Scientist: This site on an LPXTG surface protein from Staphylococcus aureus mixes greasy helical side chains with polar and charged ones. How does an antibody Fv cover the former without stranding the latter away from water?

The target is: MQKLKRAKNAEIAKIEAIQPATTTKDDAKQAITTKANERKAAIAQTQDITAEEIAAANADVDNAVTQANSNIEAANSQNDVDQAKTTGETSIDQVTQQLIKKQLHVMKSQQF

The starting Fv is: VH: EVQLVESGGGLVQPGGSLRLSCAASGFTFSKFWMSWVRQAPGKGLEWVSLISSKGSRIYYADSVKGRFTISRDNSKNTLYLQMNSLRAEDTAVYYCARVRKLILYYIIDVWGQGTLVTVSS VL: DIQMTQSPSSLSASVGDRVTITCQASQDIYSKLNWYQQKPGKAPKLLIYDADTLRTGVPSRFSGSGSGTDFTFTISSLQPEDIATYYCQQGNSLPLTFGQGTKVEIK

The predicted pose of the binder on its target:
Amino acid sequence: MQKLKRAKNAEIAKIEAIQPATTTKDDAKQAITTKANERKAAIAQTQDITAEEIAAANADVDNAVTQANSNIEAANSQNDVDQAKTTGETSIDQVTQQLIKKQLHVMKSQQF
Amino acid sequence: EVQLVESGGGLVQPGGSLRLSCAASGFTFSKFWMSWVRQAPGKGLEWVSLISSKGSRIYYADSVKGRFTISRDNSKNTLYLQMNSLRAEDTAVYYCARVRKLILYYIIDVWGQGTLVTVSS
Amino acid sequence: DIQMTQSPSSLSASVGDRVTITCQASQDIYSKLNWYQQKPGKAPKLLIYDADTLRTGVPSRFSGSGSGTDFTFTISSLQPEDIATYYCQQGNSLPLTFGQGTKVEIK
């Protein structure tokens, strides 16, 4: 039992020490860029949004991309790359969710 | 006062064609996305197609893609659905629908009365 | 595609009863859920959008709740004029998809 536990722990430690490949980090950053571009396109195509609101939302997307790319580059394992990617995608989604809440507030105030 | 009035439904043979129209009034038609939604007799609602306010973006359900064409004429406040290669499973009441498009969120806020399309041999 | 599963398919209740209808999405749709009422022989009518926001003119006995994948529609005190089929619909992504409907009848 103790010998098997030591072997399993040593195997786990080897797996955890594996650094993610540069291509894996590049793939995560590309996914972030793709998501950001999709969200900017969605922002530009919506009803009743001003140029100022579009610019502010696009700036927020850019800030989320910058933070996500920084977190991906700092990652030390495949699990950390995946988490940084997911967190970054969520942050980009939150920009559009906040803008949707503004749109719904305006609709409600107009007795929709 | 906001109204959508469909017309052009009727009885048609399988493989035939039919053109539906929807006359819009009481709102600025060119500011809204528009959709067709259908309901087979005794069944639920099925989204069919969607067109952007300027007509530049068009989407179809897989079940009708390649056979149906949505279009709009903003100068006439009219939405159209050209239905070709009709099948028995296309038999339904077809509703014209006004869509309020938010960022990544679609709300159907006004429905027409519907027009019946029957596809039968 | 996002599947919408609505329960029950039908129900029968007395005037004054509390009626609850549930709707489950196969993926996270945040709060992007709409509820429609369709009275017999009529077109659907939007009652609730954004999961819980009543359209202007909709009686306060109607309510909605939920987010993510699980949503609830409630009639706090069923009235005779509420005889209808009720549909949930996700507005998050194309294709737009509806629940199969819940037929509400008076006993």

Colleague: Every structure and binding outcome here is a computed prediction, with nothing measured. Numbering is sequential along each chain. Binder residues carry VH or VL, and bare residue names belong to the target. We compare each variant with the incumbent, the best design so far.

Scientist: Does VL R55K, in CDR-L2, retain less affinity than the starting design?

Colleague: No, predicted affinity is about the same. Lysine rests against F112 as arginine does, suggesting that either long, positive side chain can flank the ring. Arginine stays.

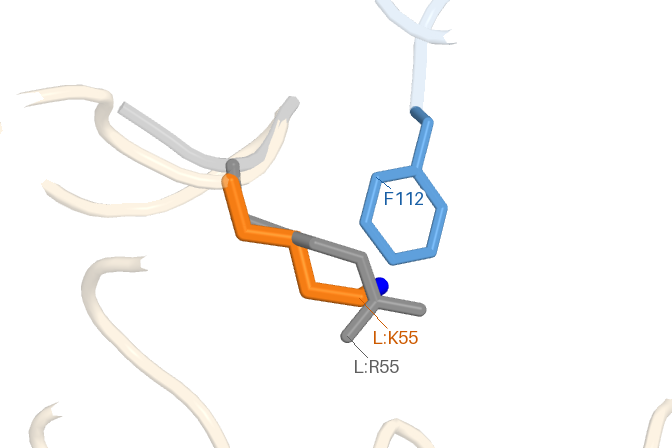
VL R55K beside F112, with the old side chain gray, the new one orange and target residues blue. In every panel, a dashed line is a polar contact in that particular model; some don't hold up in repeat predictions, and the text doesn't count them.

Scientist: What would you expect next-door VL T56V to do to binding strength?

Colleague: Probably nothing much. Valine gives up threonine's hydrogen bonds to the backbone of Q111 and F112, but packs against both and keeps the main-chain bond with F112. That may be an even trade, so threonine remains.

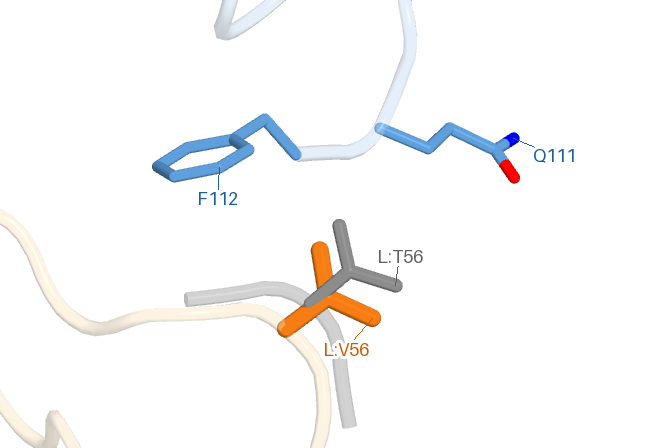
VL T56V with Q111 and F112.

Scientist: Does VH I103L, in CDR-H3, disrupt association?

Colleague: No, modelled association is essentially unaffected. Both isomers nestle among I43, T96, L99 and I100. Leucine picks up A42 but lets go of T46, apparently for no net benefit, and isn't adopted.

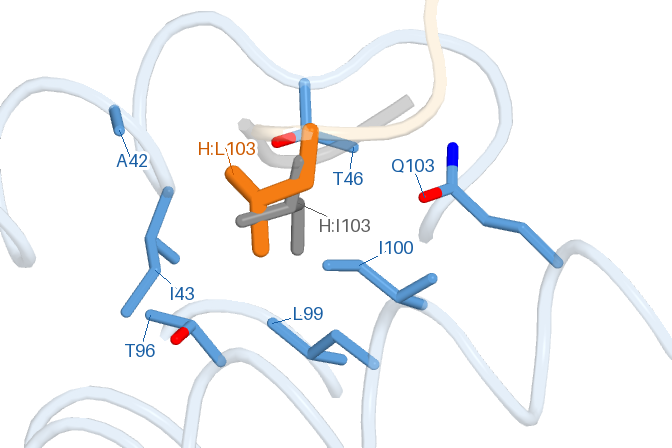
VH I103L among A42, I43, T46, T96, L99, I100 and Q103.

Scientist: How does VH R57T, in CDR-H2, alter the interaction?

Colleague: The predicted interaction is enhanced, making this the incumbent. Arginine lies against Q45 and hydrogen-bonds to it, whereas threonine hardly reaches it. Meanwhile VH F32 settles against Q47, and CDR-H3 loses backbone bonds to T46. Those contacts don't readily explain the gain, though holding a flexible arginine in place may cost more than it returns.

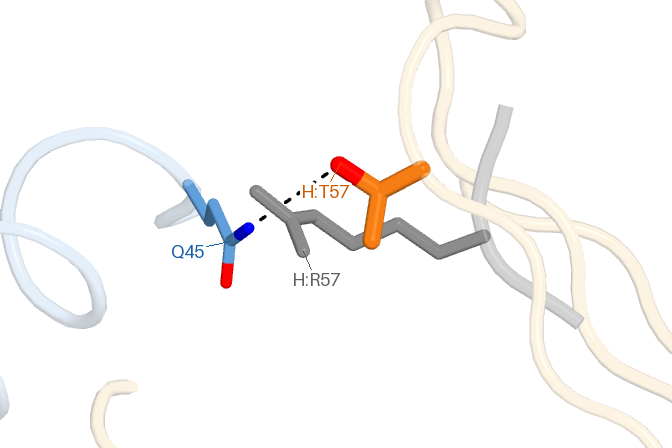
VH R57T near Q45.

Scientist: Before I order VL T53N, does it hurt binding?

Colleague: No, it's predicted to be essentially neutral. Both small polar residues only graze K108 from CDR-L2, so little seems at stake. We keep threonine.

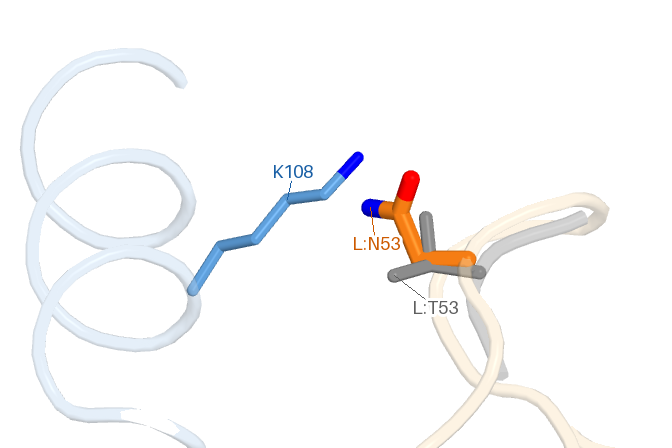
VL T53N near K108.

Scientist: Does the framework mutation VL Y49L leave less affinity than the incumbent has?

Colleague: Yes, less is predicted. Tyrosine spans L104, M107 and F112, while leucine reaches only F112. The broad ring probably covers this hydrophobic patch in a way a shorter, branched chain can't.

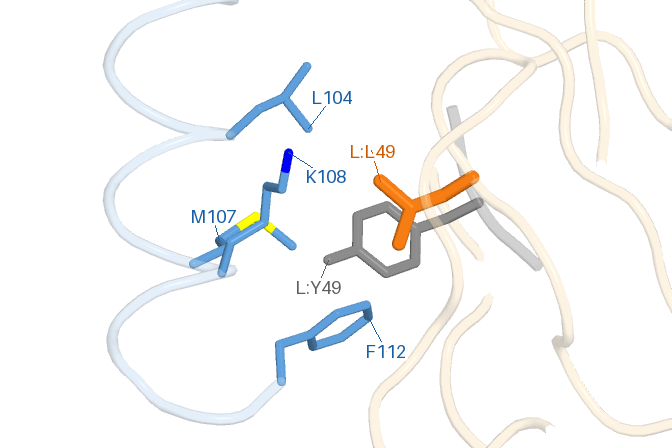
VL Y49L with L104, M107, K108 and F112.

Scientist: What do you expect from VH I107L/D109G, both in CDR-H3?

Colleague: Probably much weaker binding. Leucine packs on M107 and F112, where isoleucine only brushes M107. But glycine largely surrenders aspartate's contact with F112, and VH R100 leaves that ring too. Glycine might also loosen the loop, though we can't separate the two mutations.

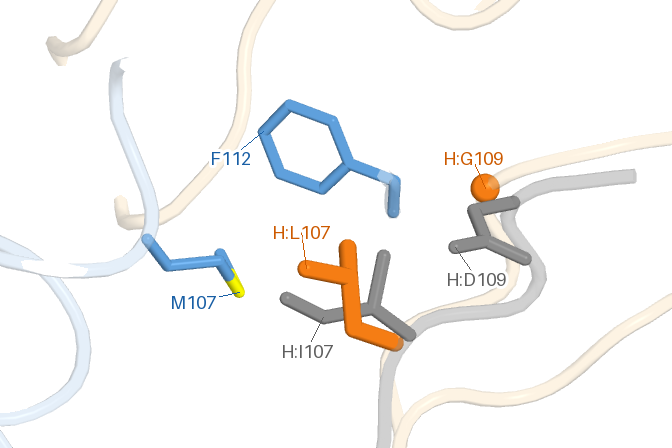
VH I107L/D109G with M107 and F112.

Scientist: Does VH Y105S, in the same loop, disrupt association?

Colleague: Yes, in the prediction it does. Tyrosine only skims L104, and serine makes no lasting contact. So small a loss hardly explains the result; perhaps the ring also supports the loop's shape.

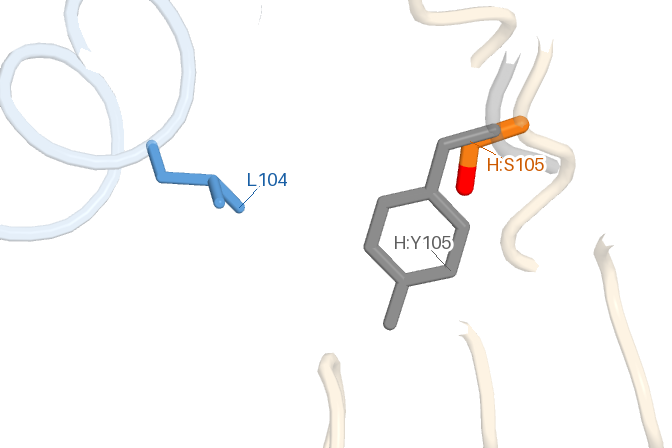
VH Y105S near L104.

Scientist: How does VH K31N/D109F change the interaction?

Colleague: The computed interaction is diminished. In CDR-H1, asparagine preserves lysine's backbone bond to Q47. Phenylalanine lies on M107 instead of aspartate's partner F112, while VH R100 loses F112 and VH L102 loses M107. The new ring may crowd its neighbours, but either mutation could be responsible.

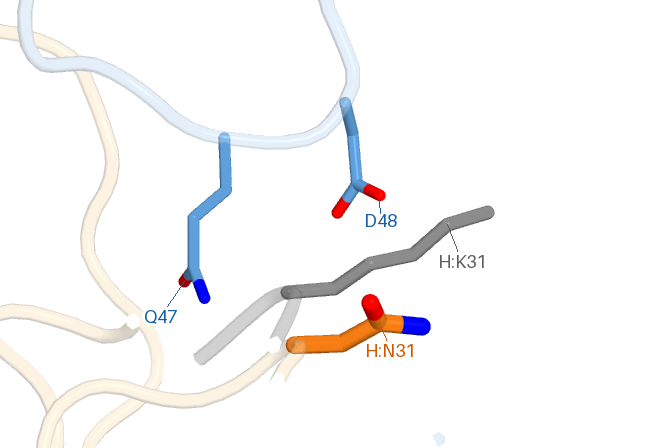
VH K31N with Q47 and D48.

Scientist: Would ordering VH R100V with VL R55Q set binding back?

Colleague: Yes, predicted binding suffers. Both arginines flank F112. Valine, in CDR-H3, keeps only the M107 contact, and glutamine hydrogen-bonds to Q111 instead. Uncovering the phenyl ring is a plausible cost, although neither mutation is isolated.

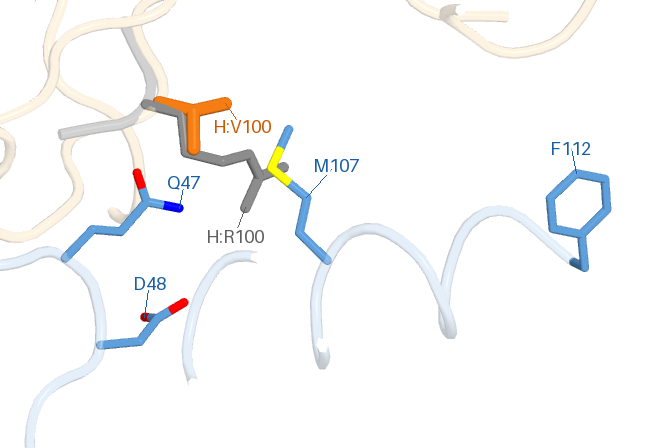
VH R100V with Q47, D48, M107 and F112.

Scientist: Does VH L102G retain less affinity?

Colleague: Yes, far less is predicted, and no reliable bound arrangement emerges. Leucine sits against Q103, L104 and M107 on the helix. Glycine removes that side chain and frees the backbone, so CDR-H3 probably loses both an anchor and some rigidity.

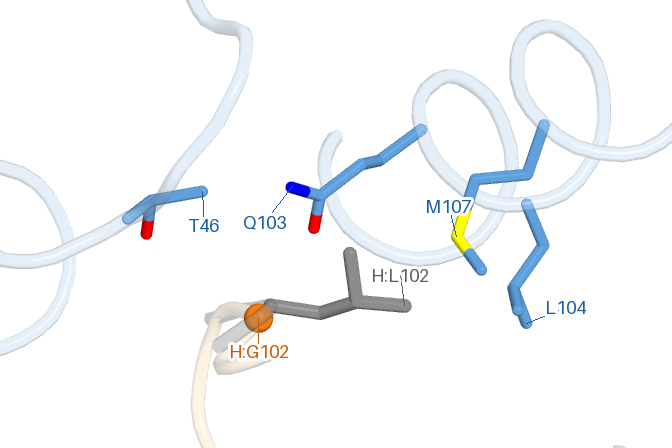
VH L102G with T46, Q103, L104 and M107.

Scientist: What should VH K31Y do to binding strength?

Colleague: Probably weaken it. The backbone bond to Q47 survives, but neighbouring VH F32 slips off Q47, and VL T56 stops packing on Q111. Tyrosine adds no contact of its own, and its bulk may unsettle CDR-H1 beside this polar target loop.

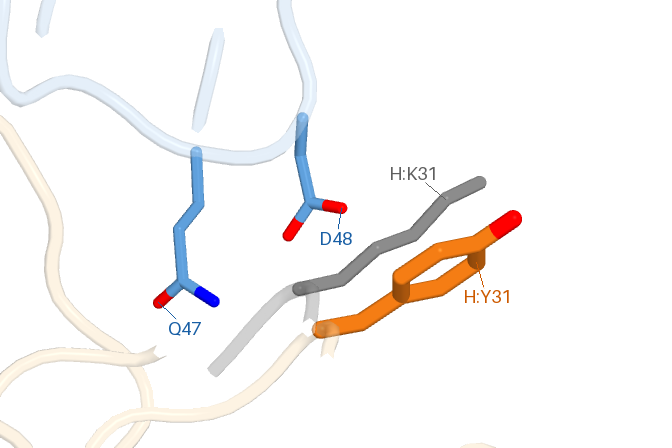
VH K31Y with Q47 and D48.

Scientist: Is association disrupted by VH I107R with VL Y30F?

Colleague: Yes, severely in the prediction, which finds no trustworthy placement for the Fv. The original residues only brush M107 and Q97, respectively. Burying arginine's charge near a greasy patch could be costly, but so could removing the CDR-L1 hydroxyl, and the contacts can't decide between them.

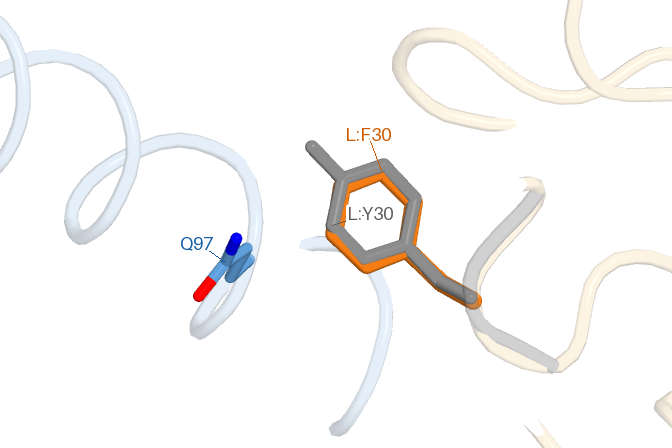
VL Y30F near Q97, with the variant laid onto the earlier design's pose.

Scientist: How does VH I103V alter the interaction?

Colleague: It enhances the modelled interaction and becomes the incumbent. Valine keeps T96, L99, I100 and the backbone bond to Q103, exchanging packing on T46 for A42 and I43. VH L104 also reaches T96. Leucine touches the same residues as valine without a gain, so I infer that the smaller side chain seats more comfortably between the helices.

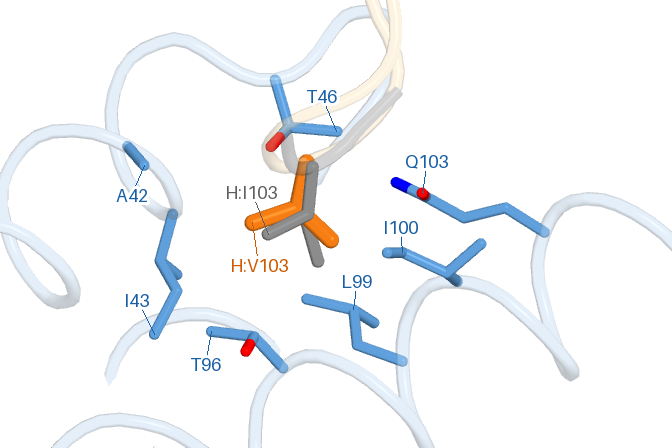
VH I103V among A42, I43, T46, T96, L99, I100 and Q103.

Scientist: Before VH F32Y goes on the order sheet, does it hurt binding?

Colleague: No, it's expected to be about neutral. Either CDR-H1 ring rests on Q47, and the added hydroxyl finds no evident partner. Phenylalanine stays.

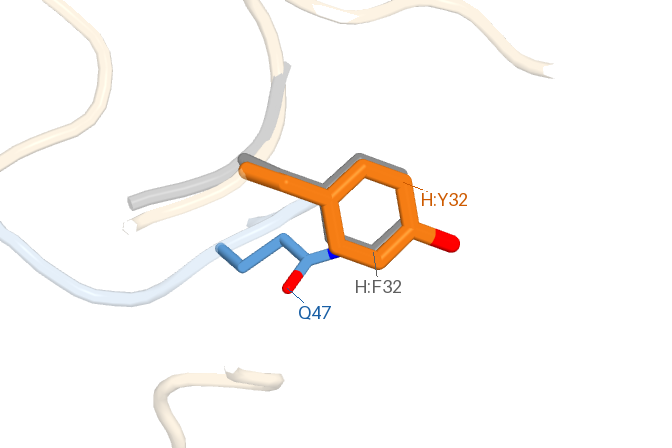
VH F32Y against Q47.

Scientist: Does VH V103W hold less affinity than the incumbent?

Colleague: Yes, much less by prediction. Tryptophan still touches T96, L99 and I100, but trades A42 and I43 for I49, E53 and A57 as the Fv shifts. VH K101 gains a salt bridge to E53 and loses its main-chain bond with Q47. The indole seems too large for the space valine fills.

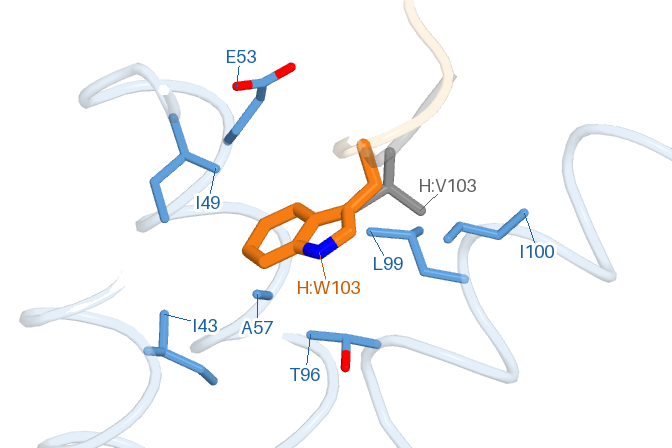
VH V103W with I43, I49, E53, A57, T96, L99 and I100, with the old binder laid onto the new pose.

Scientist: What would you expect from VL S31D/K32L, in CDR-L1?

Colleague: Probably stronger binding, so both mutations enter the incumbent. Leucine packs against I100, which lysine scarcely touches, and VH Y105 joins it there. VH V103 switches its backbone bond from Q103 to T46. Neither serine nor aspartate holds a steady target contact. Better hydrophobic cover of I100 is an appealing explanation, but aspartate could contribute indirectly.

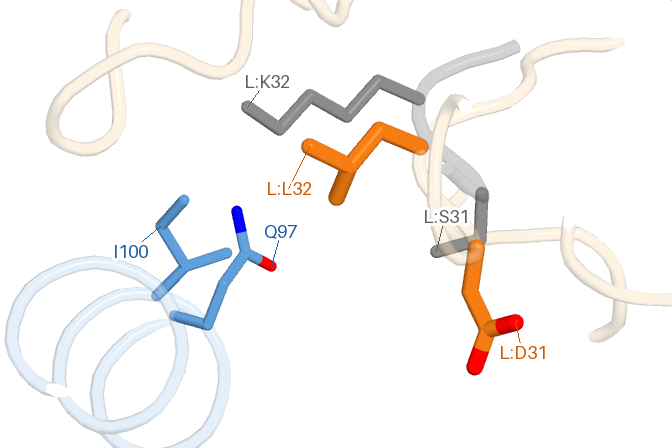
VL S31D/K32L with Q97 and I100.

Scientist: Does VH K31S/D109L disrupt association?

Colleague: Yes, predicted association weakens. Serine lacks lysine's backbone bond to Q47, and leucine gives up aspartate's F112 contact while only grazing M107. VH R100 also leaves M107 and F112 for Q47. Both regions are disturbed, so the blame can't be assigned.

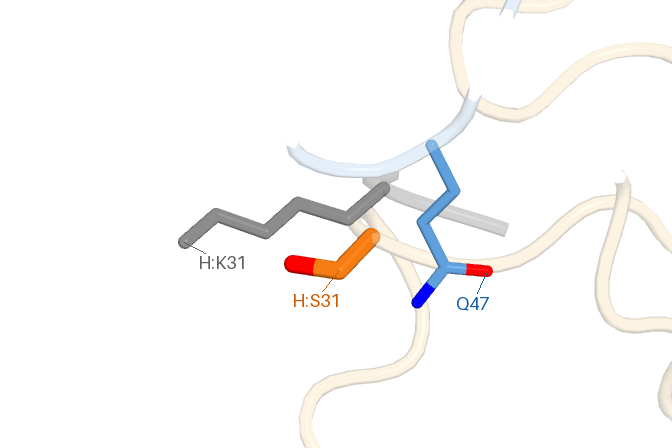
VH K31S near Q47.

Scientist: Which design comes out best overall?

Colleague: The one carrying VH R57T/I103V and VL S31D/K32L. It is predicted to bind far better than the start, with a confidently modelled interface.

Its sequence is: VH: EVQLVESGGGLVQPGGSLRLSCAASGFTFSKFWMSWVRQAPGKGLEWVSLISSKGSTIYYADSVKGRFTISRDNSKNTLYLQMNSLRAEDTAVYYCARVRKLVLYYIIDVWGQGTLVTVSS VL: DIQMTQSPSSLSASVGDRVTITCQASQDIYDLLNWYQQKPGKAPKLLIYDADTLRTGVPSRFSGSGSGTDFTFTISSLQPEDIATYYCQQGNSLPLTFGQGTKVEIK

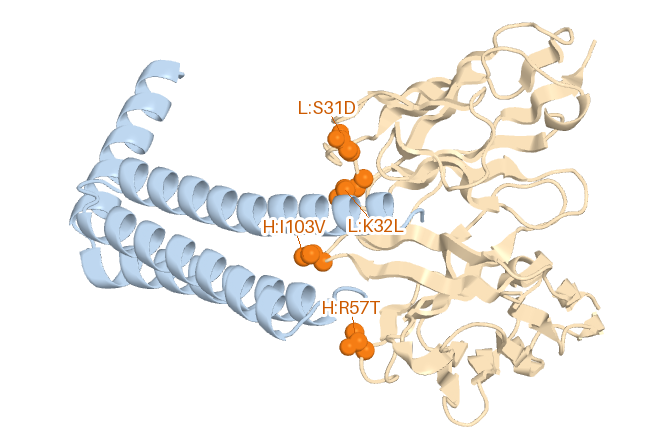
The final complex, with the target pale blue, the binder pale orange and side chains that differ from the start as orange spheres.

Scientist: So what does this target want from a binder?

Colleague: The predictions favor a hydrophobic CDR-H3 fitted closely to the helices: leucine at VH 102 against Q103, L104 and M107, compact valine at VH 103 among A42, I43, T96, L99 and I100, and tyrosine at VH 105. VL Y49 supplies a broad ring over L104 and F112, and leucine at VL 32, paired with VL D31, covers I100.

Along the polar edge, they favor main-chain bonds to T46 and Q47, lysine over tyrosine at VH 31, and threonine over arginine at VH 57. Keep VH R100 and VH D109 around F112, though that evidence comes only from paired mutations. VL 53, 55 and 56 and VH 32 tolerate conservative swaps. Avoid glycine at VH 102, tryptophan at VH 103, and trimming the rings at VL 49 or VH 105.